Student: How does a binder grip a site where greasy side chains lie among lysines and exposed backbone? The target is a response regulator receiver domain protein from Bacteriovorax sp. DB6_IX.

Target sequence: MNIFKRYILIIEDEKDIAEFIADEFQEEGFQVVMADNLKDALFKSNNQQFELILSDIQLKSGSGEDLIKHIKTNSKHINYKTPIVVTSAWLTKNLIHQVGQGIAYAFVKPFEIKQVMEKCLELVKSNEEIESI

Starting minibinder: SLSPADRRALRILRRMIDEPEGATQDRVQELLELVGPVSEDVVDLMIPVIMYAFGGVGTREELRRYYDRVAAQ

Folding the sequences together gives this model.
């Protein structure tokens, strides 16, 4: 197992927010891949495995729900088992039914970035402990 | 009739209606974990209550009337 390949996908179309979150993950030793639209997010999530995906639901390019559905309804998807954390200004019925099924955690705006970071790190650490021998 | 999961979710939702400034992300997550066992009427109530507590959408009176309809089932 490669102990230094710790990639996070951040999907956020507000540039300043995306950069701030990416900096926080990089300080924790992660490599960060960013996508600011749904098409790019689909491309990147299809081509690389991540330890965590952090996605805003309300993107100018469309709904992050479509990305989540794409990943979590295909058991052969490279990110099928990847924990997905979402942030959202509002919740839809479809998104609500996905929590505990394909979404590991959901934050409703407004939120504290520290809370998001703490949860994301907890989820990544949990997965490492399951696979440690 | 209301299941134990319905009653737990409704208790959380009532607090969010009555004291929206005390709503937390952990409280929202607690509700979302109850989505499987609760009725669809309770799920439908979660959306406007969370939007009220976090986004200020709607009024306490409107949400309390909606809550009362769901809780009376």
């Amino acid at each position: 197992m490669n102990i230094f390949k710790r990639y996070i996908l951040i999907i956020e179309d507000e540039k300043d927010i995306a950069e701030f979150i990416a900096d926080e993950f990089q300080e924790e030793g992660f490599q960060v891949v960013m996508a600011d639209n749904l098409k790019d997010a689909l491309f990147k999530s299809n081509n690389q495995q991540f330890e965590l995906i952090l996605s805003d639901i309300q993107l100018k390019s469309g709904s992050g729900e479509d990305l989540i559905k794409h990943i979590k309804t295909n058991s052969k998807h490279i990110n099928y088992k990847t924990p997905i954390v979402v942030t959202s200004a509002w919740l839809t019925k479809n998104l609500i039914h996905q929590v505990g099924q394909g979404i590991a955690y959901a934050f409703v705006k407004p939120f504290e970035i520290k809370q998001v970071m703490e949860k994301c790190l907890e989820l990544v650490k949990s997965n490492e402990e399951i696979e440690s021998i | 009739s209301l299941s134990p999961a319905d009653r737990r979710a409704l208790r959380i939702l009532r607090r969010m209606i009555d004291e929206p400034e005390g709503a937390t992300q952990d409280r929202v997550q607690e509700l979302l974990e109850l989505v499987g066992p609760v009725s669809e009427d309770v799920v439908d109530l979660m959306i406007p209550v969370i939007m009220y507590a976090f986004g200020g959408v709607g009024t306490r009176e409107e949400l309390r009337r909606y809550y009362d309809r769901v809780a009376a089932q």

Tutor: It must cover nonpolar surface while giving polar groups partners. The binder's second helix lies against target Ile96, Val99 and the Tyr105 strand, and its third runs from target Lys93 to Trp90 and Val108. All structures and binding effects here are computed predictions, not measurements.

Student: What does I50F do in the third helix?

Tutor: It is predicted to impair binding. Binder Ile50 packs against target Leu91 and Val108, whereas the mutant has no reliable pose. The ring may be too bulky there.

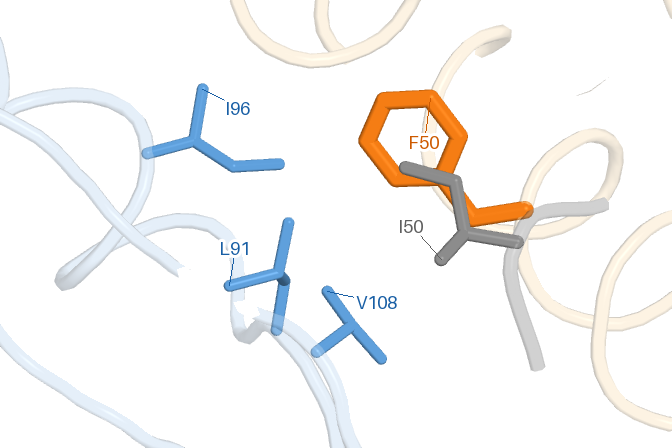
I50F near target Leu91, Ile96 and Val108, with the old side chain gray, the new one orange and the target's residues blue. Here and below, any dashes link polar atoms that lie close in one sampled model; a bond that most other predictions lack is treated as absent in the text.

Student: And L32D, in the second helix?

Tutor: It underperforms badly in silico. Binder Leu32 rests on target Ile96 and Val99, and with aspartate the placement becomes uncertain. Burying a charge against hydrocarbon is probably costly.

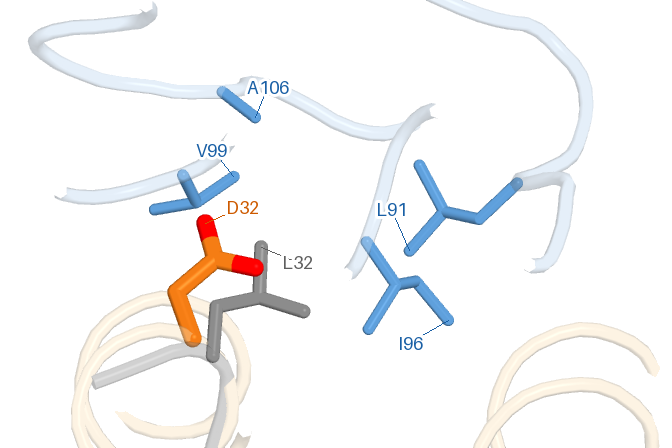
L32D overlaid on the earlier pose, with target Leu91, Ile96, Val99 and Ala106.

Student: What about L32F?

Tutor: This mutant outperforms in silico and becomes the baseline. Phe32 keeps target Ile96 and Val99 and adds Leu91 and Ala106, apparently filling the hollow better. Binder Ile47 and Met51 also reach target Leu91.

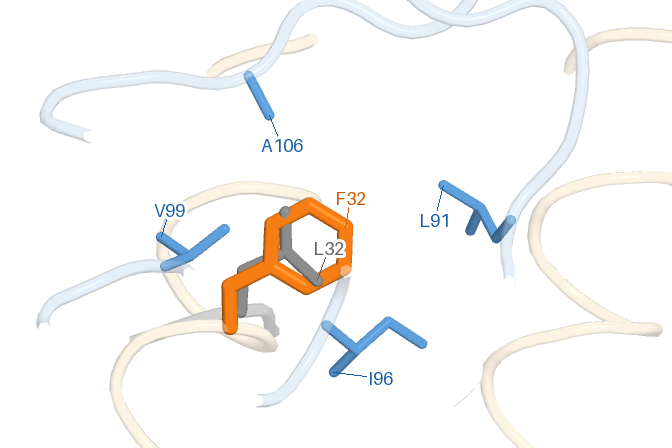
L32F among target Leu91, Ile96, Val99 and Ala106.

Student: Then F32Y?

Tutor: The mutation is predicted to impair binding, so Phe32 stays. Tyrosine loses contact with target Leu91, and its hydroxyl may suit this nonpolar hollow poorly.

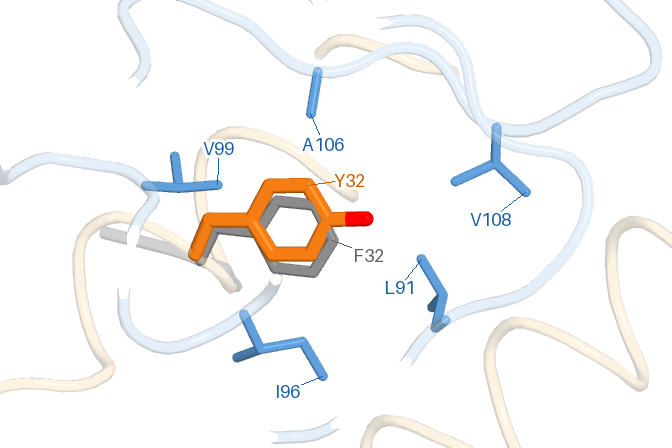
F32Y with target Leu91, Ile96, Val99, Ala106 and Val108.

Student: How does D26N+D44E fare?

Tutor: It underperforms the baseline in silico. In the second helix, Asn26 loses the hydrogen bonds Asp26 makes to target Tyr105. In the third, Glu44 keeps the salt bridge to target Lys93. The lost bonds are suspect, but this pair cannot separate the effects.

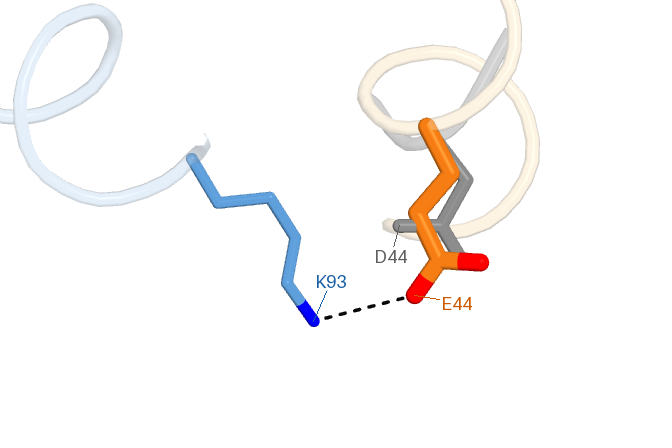
D44E beside target Lys93.

Student: And G36H, in the loop between those helices?

Tutor: Predicted binding is essentially unchanged, so glycine stays. Histidine adds a contact with target Gln101, perhaps too peripheral to matter.

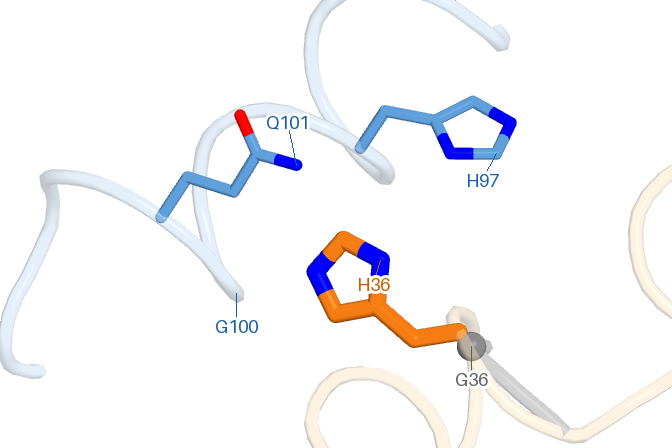
G36H near target His97, Gly100 and Gln101.

Student: What happens with V35I+I47V?

Tutor: The pair is predicted to impair binding severely. In the baseline, binder Val35 touches target Ile96 and His97, while Ile47 spans target Leu91, Thr92, Lys93 and Ile96. The mutant has no dependable pose. Either crowding at 35 or a gap at 47 could be responsible.

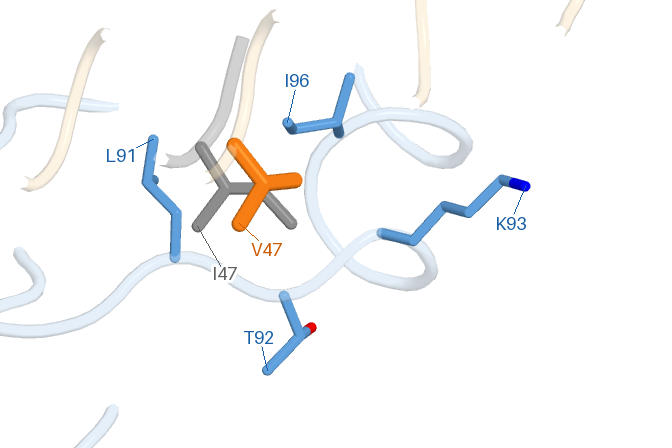
I47V with target Leu91, Thr92, Lys93 and Ile96.

Student: And F32Y+D44E?

Tutor: In silico, it underperforms. Tyr32 hydrogen-bonds to the backbone of target Ala106 but again loses Leu91. Glu44 holds its salt bridge, while binder Glu40 loses its own to target Lys93, and binder Gln25 and Asp26 lose hydrogen bonds. Even with a polar partner, tyrosine appears to bring no advantage.

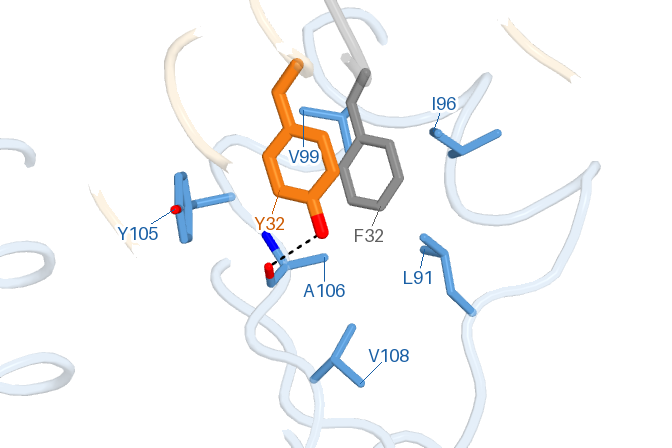
F32Y with target Leu91, Ile96, Val99, Tyr105, Ala106 and Val108.

Student: What about V43Y, in the third helix?

Tutor: It is predicted to impair binding sharply. Binder Val43 sits against target Lys93, and the mutant cannot be placed with confidence. There is probably too little room for a ring.

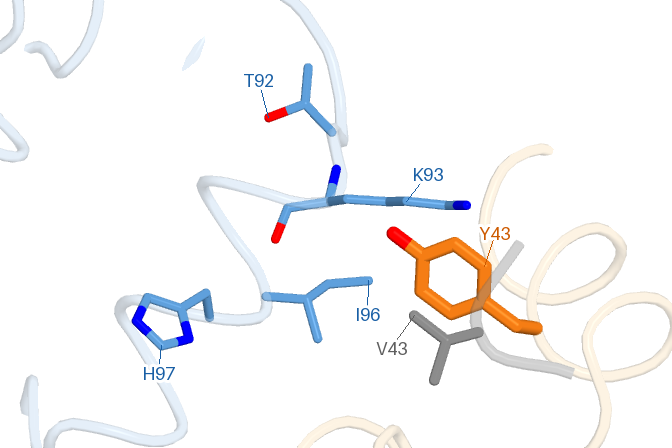
V43Y near target Thr92, Lys93, Ile96 and His97.

Student: And M46I+F54L, along the same helix?

Tutor: This mutant falls far short of the baseline in silico. Binder Met46 only grazes target Ile96, and Phe54 covers target Val108. The mutant's pose is uncertain, so lost aromatic surface and added branching within the helix both remain possible causes.

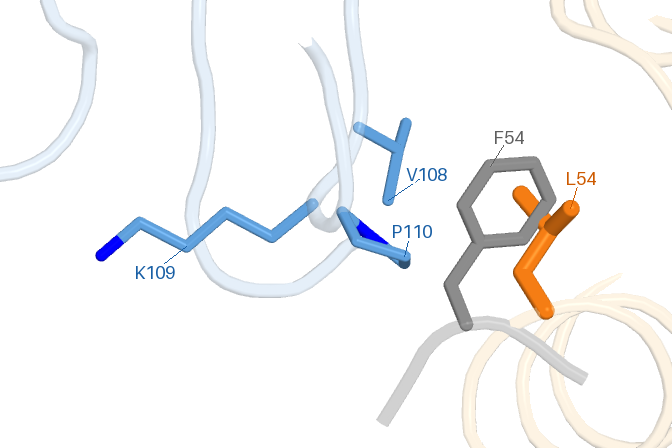
F54L with target Val108, Lys109 and Pro110.

Student: What does I50L do?

Tutor: It underperforms heavily in silico. No convincing pose remains to replace Ile50's packing on target Leu91 and Val108. Leucine is the same size, so this and I50F together suggest that isoleucine's shape matters.

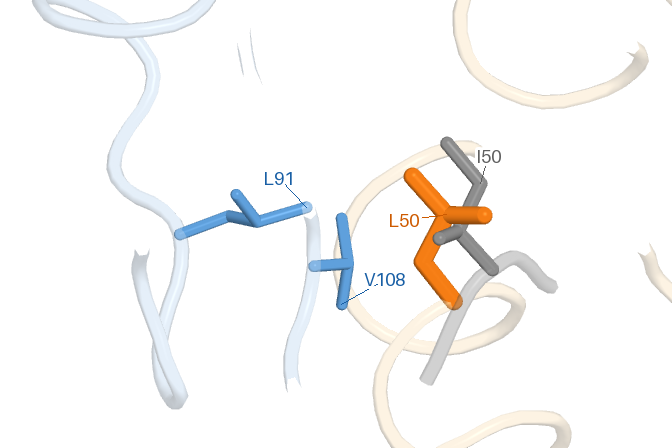
I50L beside target Leu91 and Val108.

Student: And D44Q?

Tutor: The mutation is predicted to impair binding greatly. Neutral glutamine cannot reproduce Asp44's salt bridge to target Lys93, and the pose becomes unreliable, which suggests the charge is important.

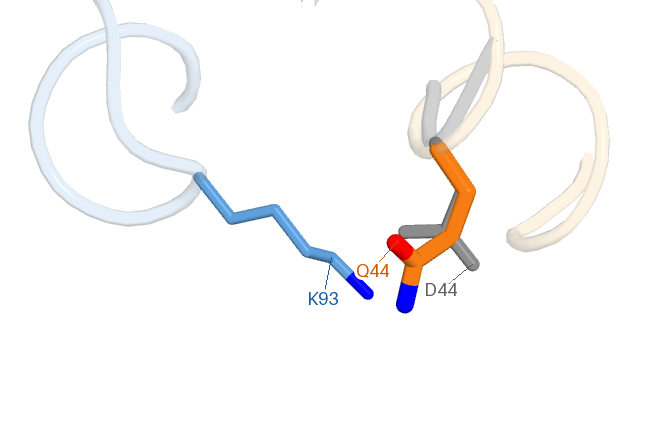
D44Q overlaid on the earlier pose, beside target Lys93.

Student: How about V28L, in the second helix?

Tutor: It underperforms in silico. Leucine packs against target Val108, which valine only brushes, but binder Asp26 loses a hydrogen bond to target Tyr105, and binder Ile47 loses target Leu91. The extra bulk may nudge the binder out of position.

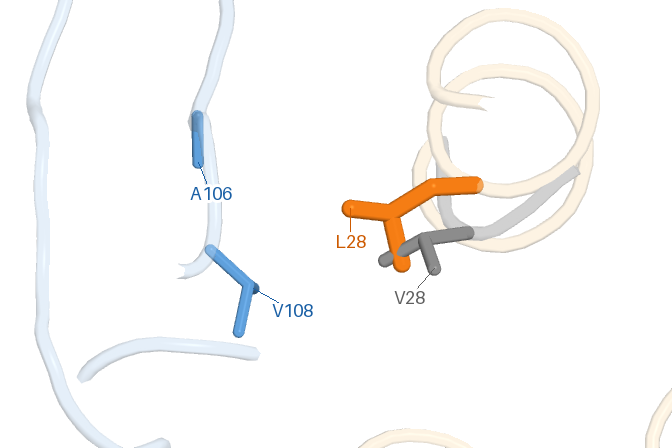
V28L near target Ala106 and Val108.

Student: And D44E alone?

Tutor: It matches the baseline in silico, and Asp44 stays. Glutamate preserves the bridge to target Lys93, so charge seems to count for more than length. That points to D26N and F32Y as the likely liabilities in the earlier pairs.

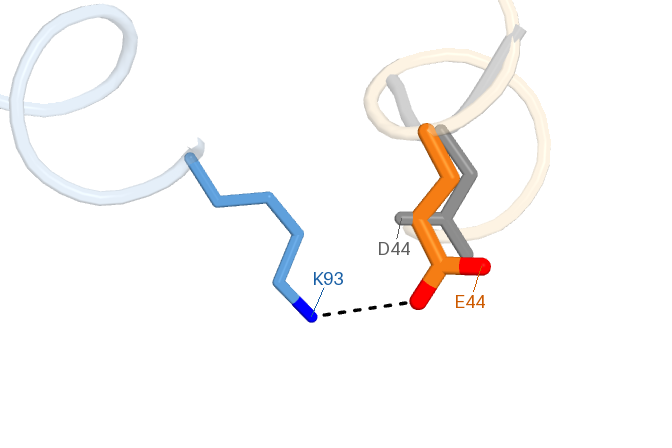
D44E with target Lys93.

Student: What comes of Q29N+G55R?

Tutor: The pair is predicted to improve binding, and both mutations enter the baseline. In the second helix, Asn29 keeps the packing on target Tyr105 and hydrogen-bonds to the Ala106 backbone. In the third, Arg55 reaches where glycine makes no steady contact, packing on target Ala89 and Trp90 and bonding to the Ala89 backbone. Binder Val57 also meets Trp90. Either mutation, or both, could supply the gain.

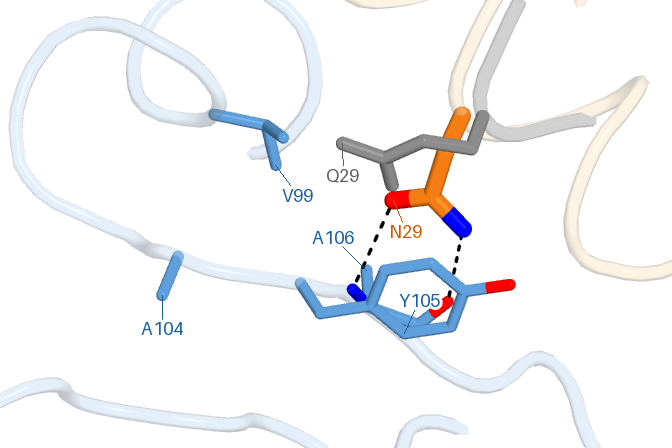
Q29N with target Val99, Ala104, Tyr105 and Ala106.

Student: And E33R, in the second helix?

Tutor: It outperforms the baseline in silico and is carried forward. Neither glutamate nor arginine touches the target steadily, so the contacts do not explain why.

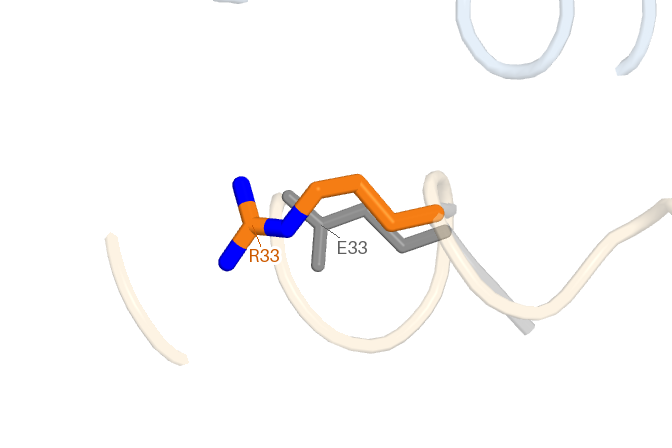
E33R, with no target residue close enough to be drawn.

Student: What about D26E?

Tutor: Predicted binding barely moves, so Asp26 stays. Glutamate keeps the hydrogen bonds to target Tyr105, packs against it and adds a salt bridge to target Lys119. Binder Val57 loses target Trp90, however, which may offset those additions.

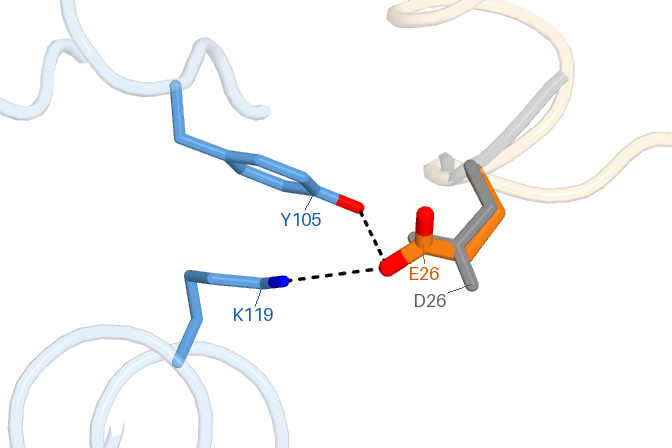
D26E near target Tyr105 and Lys119.

Student: And D26E+Y66Q?

Tutor: It is level with the baseline in silico, and neither mutation is kept. Glu26 still bonds to target Tyr105, but without the backbone hydrogen bond or the Lys119 bridge. Binder position 66, in the fourth helix, makes no steady target contact with either side chain.

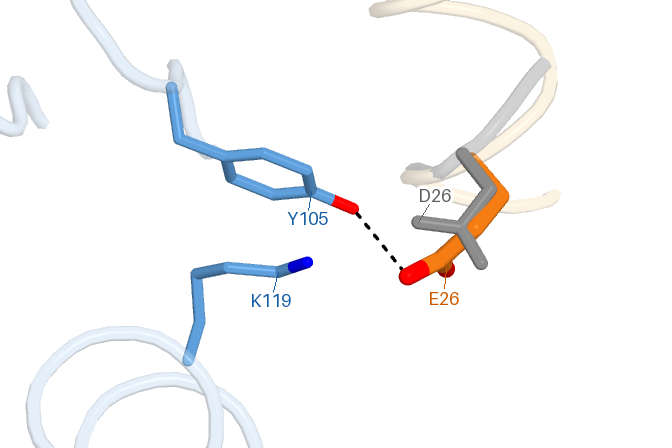
D26E with target Tyr105 and Lys119.

Student: Which design is best overall?

Tutor: The one carrying Q29N+L32F+E33R+G55R, which far outperforms the start in silico and has a confidently predicted interface.

Final sequence: SLSPADRRALRILRRMIDEPEGATQDRVNELFRLVGPVSEDVVDLMIPVIMYAFRGVGTREELRRYYDRVAAQ

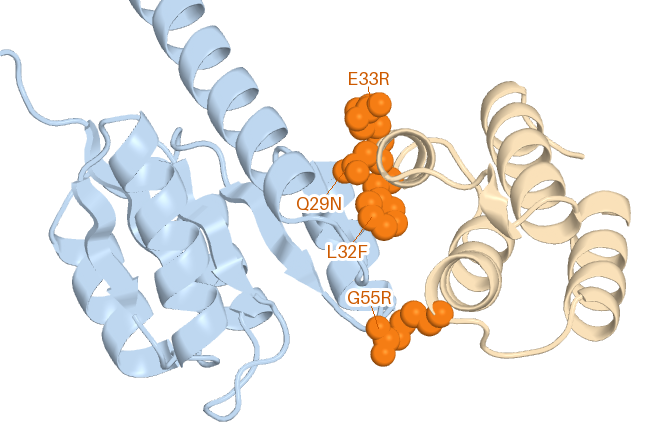
The final complex, with the target pale blue, the binder pale orange and side chains that differ from the start as orange spheres.

Student: So what does this target want from a binder?

Tutor: The predictions favor a closely fitted nonpolar center. That means binder Phe32 against target Leu91, Ile96, Val99 and Ala106, isoleucine at 50 against target Leu91 and Val108, and a compact residue at 43. Binder Val35, Met46, Ile47 and Phe54 are worth keeping, though they are only changed in pairs.

Around that center, they favor an acid at binder position 44 for target Lys93, and probably one at 26 for target Tyr105. Binder Asn29 and Arg55 are favored together, each bonding to target backbone, and Arg33 is favored for unclear reasons.

They argue against aspartate or tyrosine at 32, leucine or phenylalanine at 50, extra bulk at 28 or 43, and losing the charge at 44.